# Changing a minibinder against ribosome-binding factor A

The target is bacterial ribosome-binding factor A: MSLRNERVRKTLMKEISDIILREIKDPNLSGVVSITDVEVSSDNSSARVYFSVFGDENAKKATAKALENNVSKIRHEVGKRIRLRHTPALHFVEDNSLERGAKVTELLNKISRGEI

The starting binder is: SLPRRVLERMANGAPIDKREMIRILRRMLAQAESPELREQIRQLIEILERMIREEDEHSARARLANRIGFALLGRFMEDMEEQARRRANQ

Computed backbone of the complex, before any changes:
């Protein structure tokens, strides 16, 4: 992955975070939302946006729903802020599933062993 | 507090790189009491330090390692709540 591609990824993370914080007025955004990674497809047609929510289970469900309900608005704002030939479709993926201890240990062991 | 610093950086949209994640993890390790959590934090620190030495900054596994850091932060917050409950019950 080139330095330019890494800068695009970081720019998307920054702009999406700012849009969620400042532009989306949805009362269901009740937890603290962090954008933890963005993966753009090879043809730039879609992006997987990983997020974490710090809050109880109700806050997590409400936040995921709020992001889903506002995805078109968020994509529109990204297109206004970032000079890409095509604004990727956004797919929000909740990252909190990694909080299970057994899954975390398994992933750490795989990384240590080079199994990715 | 430590989780607040991470959240403040997220409010500005800046990504957390491996060096910053290591600093956060070390502060969590100093305060965490759950043995399982402590071992996971130590493992992740070692992995991130190796990735820095190998200049593995942008791979999918390097990004996954950072994502695991956010998962451990969530578990750390739970650990701190449990510690607070124990102190309140003294």
């Amino acid at each position: 992955m080139s330095l330019r591609n890494e800068r695009v990824r970081k720019t998307l993370m920054k702009e999406i975070s700012d849009i969620i914080l400042r532009e989306i007025k949805d009362p269901n955004l009740s937890g603290v939302v962090s954008i933890t990674d963005v993966e753009v497809s090879s043809d730039n047609s879609s992006a997987r946006v990983y997020f974490s929510v710090f809050g109880d289970e109700n806050a997590k469900k409400a936040t995921a729903k709020a992001l889903e309900n506002n995805v078109s608005k968020i994509r529109h704002e990204v297109g206004k802020r970032i000079r890409l030939r095509h604004t990727p479709a956004l797919h929000f993926v909740e990252d909190n599933s990694l909080e299970r201890g057994a899954k975390v240990t398994e992933l750490l062991n795989k990384i240590s062993r080079g199994e990715i | 507090s430590l989780p607040r610093r991470v959240l403040e950086r997220m409010a500005n949209g800046a990504p957390i790189d491996k060096r910053e994640m290591i600093r956060i993890l070390r502060r969590m390790l100093a305060q965490a009491e759950s043995p399982e959590l402590r071992e996971q934090i130590r493992q992740l620190i070692e992995i991130l330090e190796r990735m820095i030495r190998e200049e593995d900054e942008h791979s999918a596994r390097a990004r996954l390692a950072n994502r695991i850091g956010f998962a451990l932060l969530g578990r750390f917050m739970e650990d701190m709540e449990e510690q607070a409950r124990r102190r309140a019950n003294q």

All structures and binding outcomes here are computed predictions, and none has been measured.

## N12→R + P15→E + L44→I

In a binder loop, N12 has no lasting target contact and P15 grazes the target's K10 and M13, while L44 in helix 3 rests on target L108. What does N12→R + P15→E + L44→I do to binding?

It is predicted to impair binding severely. No reliable pose emerges, so the cause is uncertain: losing proline may loosen the loop, or isoleucine may fit L108 poorly.

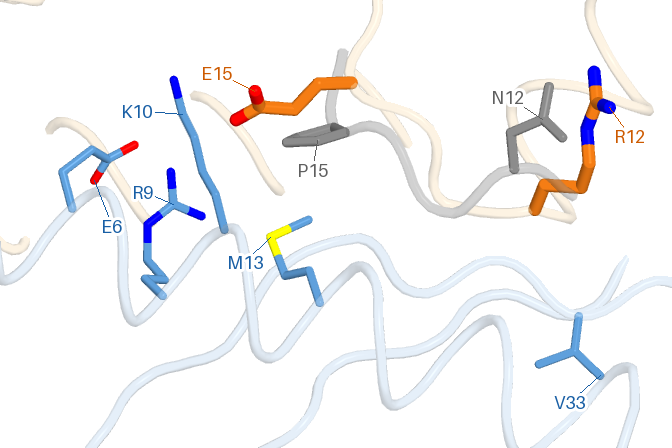
N12→R and P15→E laid onto the earlier pose near target R9, K10 and M13, with old side chains gray, new ones orange and target residues blue. In every panel, a dashed line is a polar contact in that particular model; some don't hold up in repeat predictions, and the text doesn't count them.

## L7→I + I47→F

Binder L7 in helix 1 lies against target V32 and F54, and I47 in helix 3 against L108 and I111. Should we expect L7→I + I47→F to boost binding?

No, expect a steep decline. The model cannot place this variant with confidence. Both changes stay hydrophobic, so side-chain shape may matter at one or both sites.

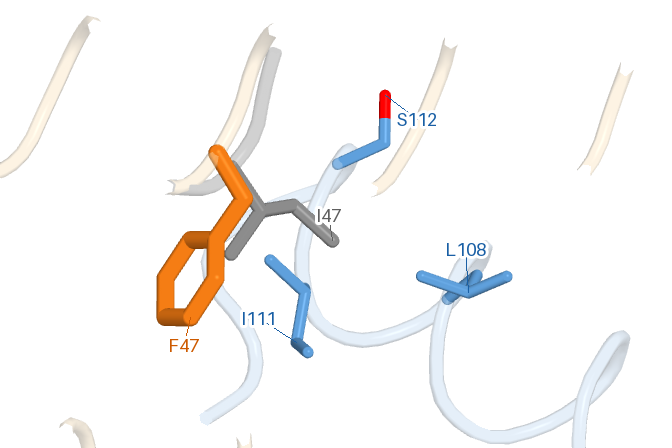
I47→F beside target L108, I111 and S112.

## I47→M + R75→N

Binder I47 meets target L108 and I111, and R75 in helix 4 leans on target E99. Would I47→M + R75→N be preferred over the working design?

No, the starting binder is predicted to bind better. The pose is again uncertain. Flexible methionine may fill the hydrophobic patch less snugly, or asparagine may give up a useful positive charge near E99.

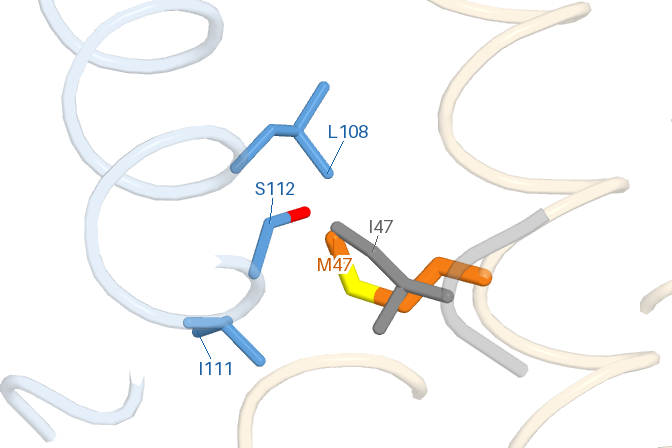
I47→M beside target L108, I111 and S112.

## R5→E + N12→G + I24→L

Binder R5 in helix 1, N12 in the loop and I24 in helix 2 all lack lasting target contacts. Does R5→E + N12→G + I24→L outperform the working design?

Yes, by a large predicted margin, and it becomes the working design. G12 brushes target S17, while E5 and L24 make no regular contact. Binder M10 trades packing against target S34 for a backbone hydrogen bond, L64 reaches target L107, and R67 bonds to target S97. Binder L7 leaves target V32, and H58 loses its hydrogen bond to target E6.

The effect seems indirect. Glycine may let the loop settle differently, but no single change can take the credit.

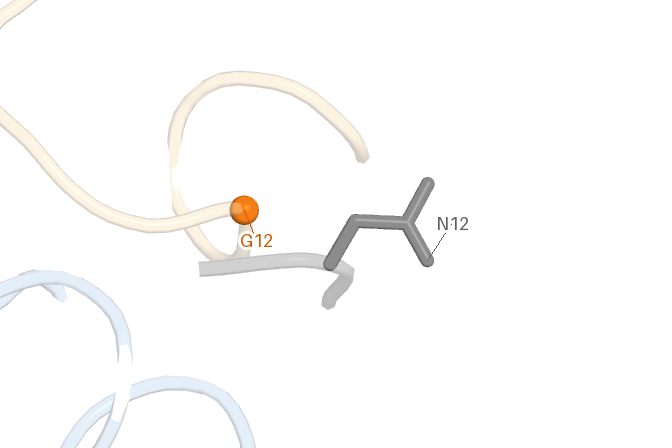
N12→G with the old binder laid onto the new pose and no target residue close enough to draw.

## E36→Q + A60→E

Binder E36 in helix 3 skims target G101, A102 and T105, and A60 in helix 4 has no lasting contact. Is E36→Q + A60→E positive, negative or null for affinity?

Positive, the model predicts, and both changes are carried forward. Q36 settles against G101, while E60 remains without a regular partner. A neutral amide may be easier than a charged carboxylate to tuck against the target's helix, though an indirect effect of E60 is also possible.

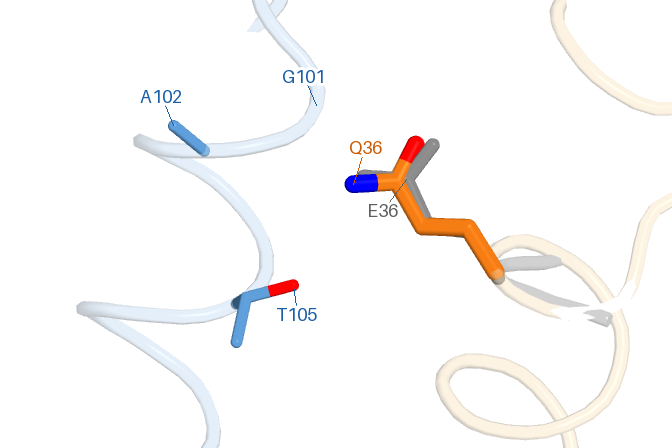
E36→Q beside target G101, A102 and T105.

## R61→V + R67→H

In binder helix 4, R61 rests on target I116. R67 lies against target T36, forms a salt bridge with D95 and hydrogen-bonds to S97. How does R61→V + R67→H affect binding?

Predicted binding is much weaker. V61 keeps I116, but the pose shifts. H67 sits on target strand residues V32 to S34 and S52 to F54, bonding to S34. Binder M10 loses its backbone bond, and P15 leaves target K10 and M13. Histidine is shorter and mostly neutral, so it probably cannot replace arginine as an anchor to D95.

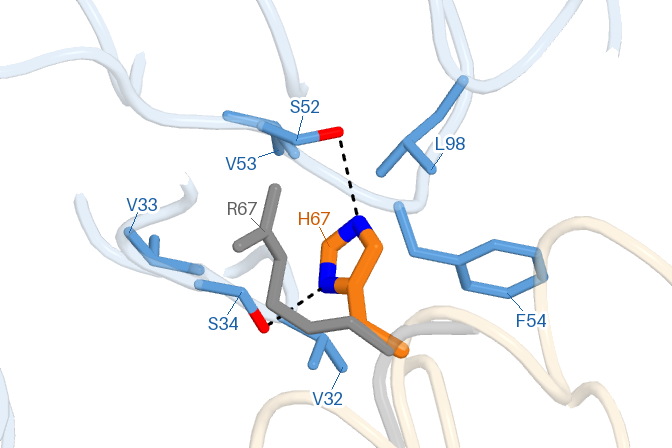
R67→H near target V32, S34, S52 and F54, with the old binder laid onto the new pose.

## A11→S + Q43→R + F70→M

Binder A11 in helix 1 lightly touches target S17, L21 and V32 to S34. Q43 in helix 3 rests on L108 and bonds to N109, and F70 in helix 4 covers S34 and T36. Is a boost likely from A11→S + Q43→R + F70→M?

No, a decline is expected. S11 keeps the same light contacts. R43 bonds to N109 and S112 but leaves L108, and M70 only grazes S34 and T36. Binder R75 gains bonds to the target backbone, yet the lost packing seems to outweigh the added hydrogen bonds.

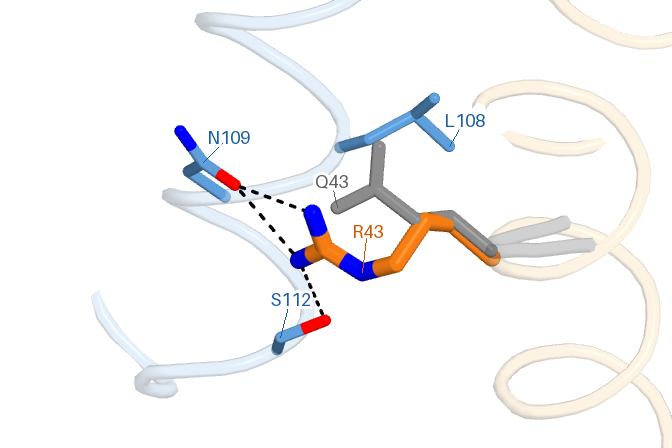
Q43→R beside target L108, N109 and S112.

## R63→K + R67→H

Binder R63 in helix 4 forms a salt bridge with target D37 and lies against target R9 despite their like charges. R67 holds T36, D95 and S97. Would R63→K + R67→H engage the target better than the working design?

No, the working design is predicted to bind far better. The pose shifts and both salt bridges disappear. K63 merely brushes target L21 and S34, while H67 bonds to S34 and S52. Both variants with H67 move to this strand surface, which suggests that R67 helps keep the binder in position.

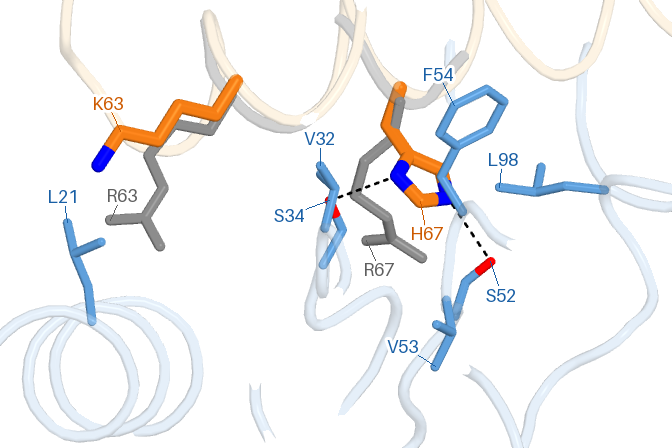
R67→H and R63→K near target L21, S34, S52 and F54, with the old binder laid onto the new pose.

## A14→K + Q36→K + R75→H

Binder loop residue A14 grazes target K10, M13 and K14. Q36 rests on G101, and R75 now only skims E99 to G101. Does A14→K + Q36→K + R75→H beat the working design at binding?

No, it falls far short in the prediction. K36 keeps G101 and H75 bonds to the backbone of E99, but binder P15 loses target K10 and M13. The binder's new K14 just touches the target's K14, so repulsion between lysines may push the loop away.

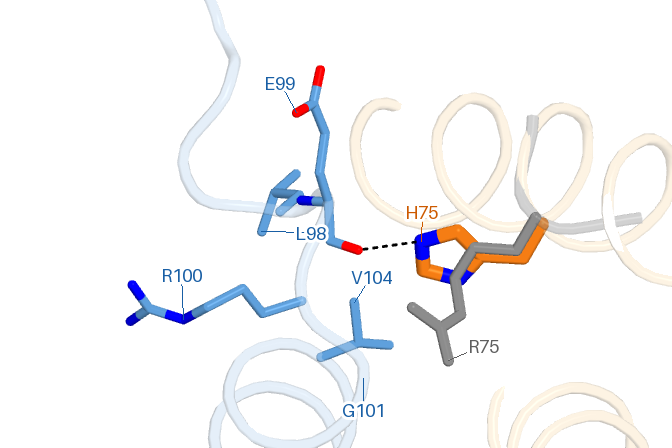
R75→H beside target L98, E99, R100 and G101.

## R63→N + E78→M

Binder R63 pairs with target D37 beside R9, and E78 in helix 4 brushes target F54. How should R63→N + E78→M be rated for affinity?

Strongly negative, by the computation, which finds no dependable pose. Neutral asparagine avoids the like charge of R9 but cannot form a salt bridge with D37, which may be the greater cost. The part played by M78 is unknown.

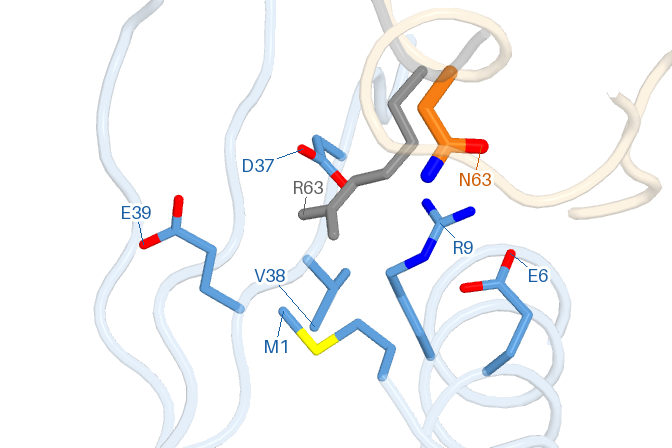
R63→N laid onto the earlier pose near target R9, D37 and E39.

## P15→T + M51→L

Binder P15 sits against target K10 and M13, and M51 in helix 3 grazes target I111. What happens to binding with P15→T + M51→L?

It is predicted to weaken. T15 keeps only M13, L51 loses touch with the target, and binder L64 leaves target I116. Binder A14 gains packing against M13 and R75 bonds to the target backbone, apparently without compensating. Proline's rigid ring may help hold the loop in place.

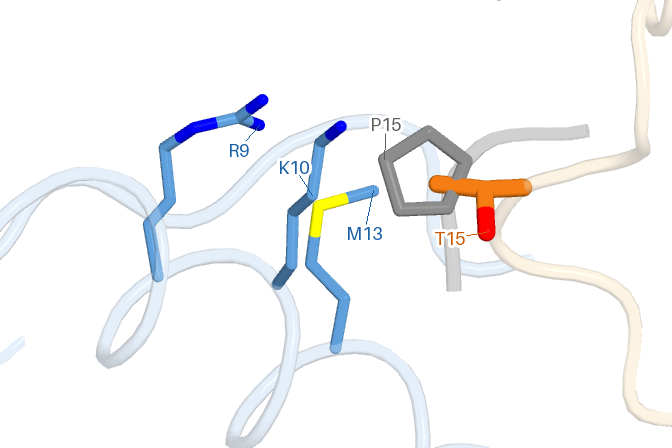
P15→T beside target R9, K10 and M13.

## I68→M + R75→H

Binder I68 in helix 4 presses against target L108, and R75 skims E99 to G101. Can we expect I68→M + R75→H to strengthen binding?

No, a large drop is predicted. M68 reaches both L107 and L108, and H75 bonds to the backbone of L98 and E99, while binder L64 loses target I116. These contacts hardly explain so large a loss. Both variants with H75 fare poorly, so arginine's charge near E99 may matter, though it is never tested alone.

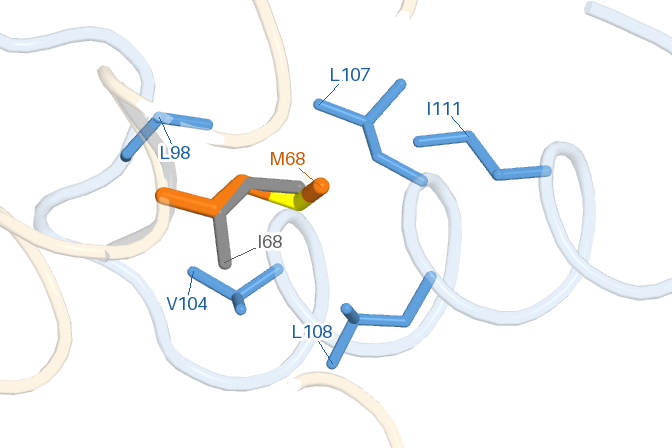
I68→M beside target V104, L107, L108 and I111.

## R63→I + M77→Q

Binder R63 forms its salt bridge with target D37, and M77 in helix 4 lies against target F54. Is R63→I + M77→Q preferable to the working design?

No, the working design is expected to bind much better, and the variant has no trustworthy pose. Isoleucine cannot pair with D37, and polar glutamine is probably a poorer partner for an aromatic ring. Either could account for the loss.

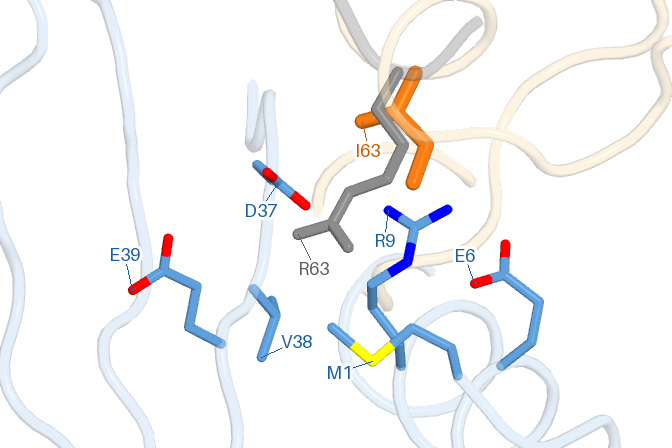
R63→I laid onto the earlier pose near target R9, D37 and E39.

## A11→L + N66→Q + R67→I

Binder A11 grazes target S17, L21 and V32 to S34. In helix 4, N66 brushes M13 and T36, and R67 holds T36, D95 and S97. Does A11→L + N66→Q + R67→I outperform the working design?

No, it is predicted to underperform badly, and its placement is unresolved. Isoleucine can make neither of R67's polar interactions, a likely cost given the histidine variants. Leucine may also crowd the space around position 11.

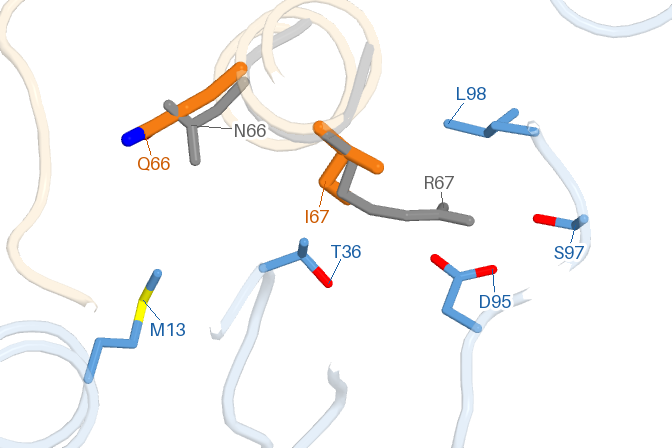
R67→I and N66→Q laid onto the earlier pose near target T36, D95 and S97.

## R50→H + F70→N

Binder R50 in helix 3 hydrogen-bonds to the backbone of target I111, and F70 covers target S34 and T36. Is R50→H + F70→N positive, negative or null for affinity?

Very negative, according to the model. Neither new residue keeps a lasting target contact. Histidine is probably too short to reach I111, and asparagine too small to cover the strand as phenylalanine does.

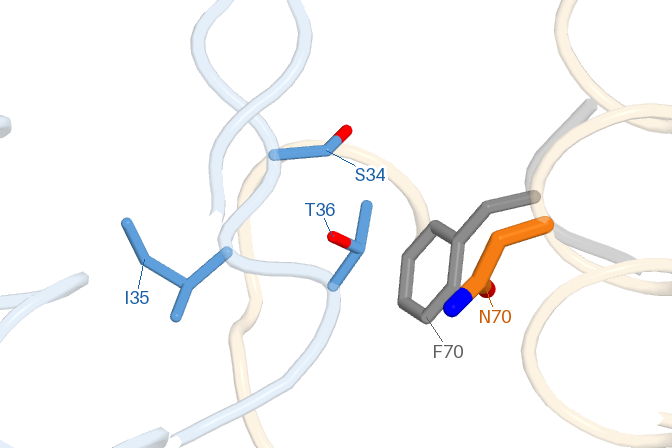
F70→N beside target S34, I35 and T36.

## R50→I + G74→P + M77→L

Binder R50 bonds to the backbone of target I111. In helix 4, G74 grazes target F54 and M77 rests against it. What does R50→I + G74→P + M77→L do to binding?

It greatly reduces predicted binding and leaves no convincing pose. Proline could kink the helix beside F54, and the isoleucine side chain cannot donate a hydrogen bond. The effect of L77 cannot be separated from these.

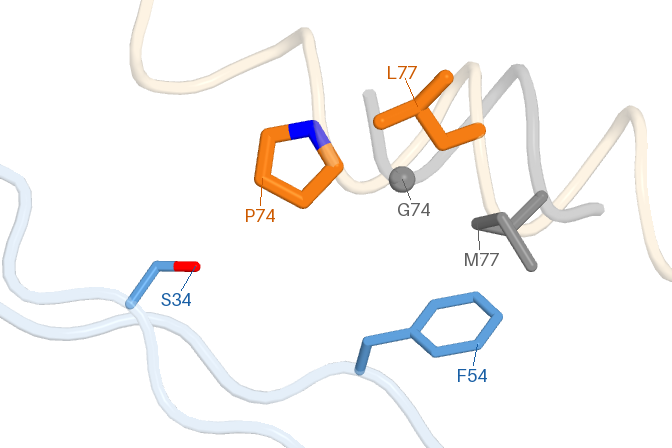
G74→P and M77→L laid onto the earlier pose near target S34 and F54.

## The final design

The best design carries R5→E + N12→G + I24→L + E36→Q + A60→E. It has a confidently modelled interface and is predicted to bind far better than the start.

Its sequence is: SLPREVLERMAGGAPIDKREMIRLLRRMLAQAESPQLREQIRQLIEILERMIREEDEHSERARLANRIGFALLGRFMEDMEEQARRRANQ

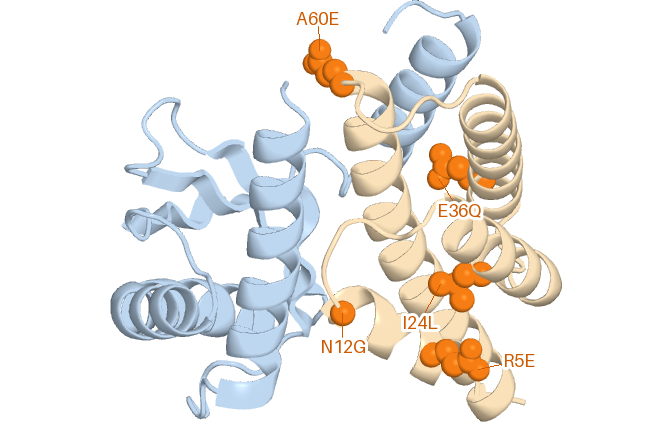
The whole final complex, with the target pale blue, the binder pale orange and side chains that differ from the start as orange spheres.

## What does this target want from a binder?

The predictions favor keeping binder L44, I47, L64 and I68 as aliphatic cover for the target's L107, L108 and I111. Along that same target helix, glutamines suit binder positions 36, 40 and 43, and R50 reaches the backbone of I111.

On the target's strands, the models favor hydrophobic L7, M10 and M77 around F54, and aromatic F70 over S34 and T36. Binder R63 and R67 supply long, positive side chains for target D37 and D95. In the binder's loop, G12 makes a backbone bond to target S17 in the final model, and P15 rests on target K10 and M13.

The predictions argue against replacing arginine at binder positions 63, 67 or 75, giving up the ring at 70, or putting lysine at 14 or proline in helix 4. They also caution against trading packing for extra hydrogen bonds. The predicted gains come from positions with little or no initial target contact, and since every step combines changes, each single-residue preference remains an inference.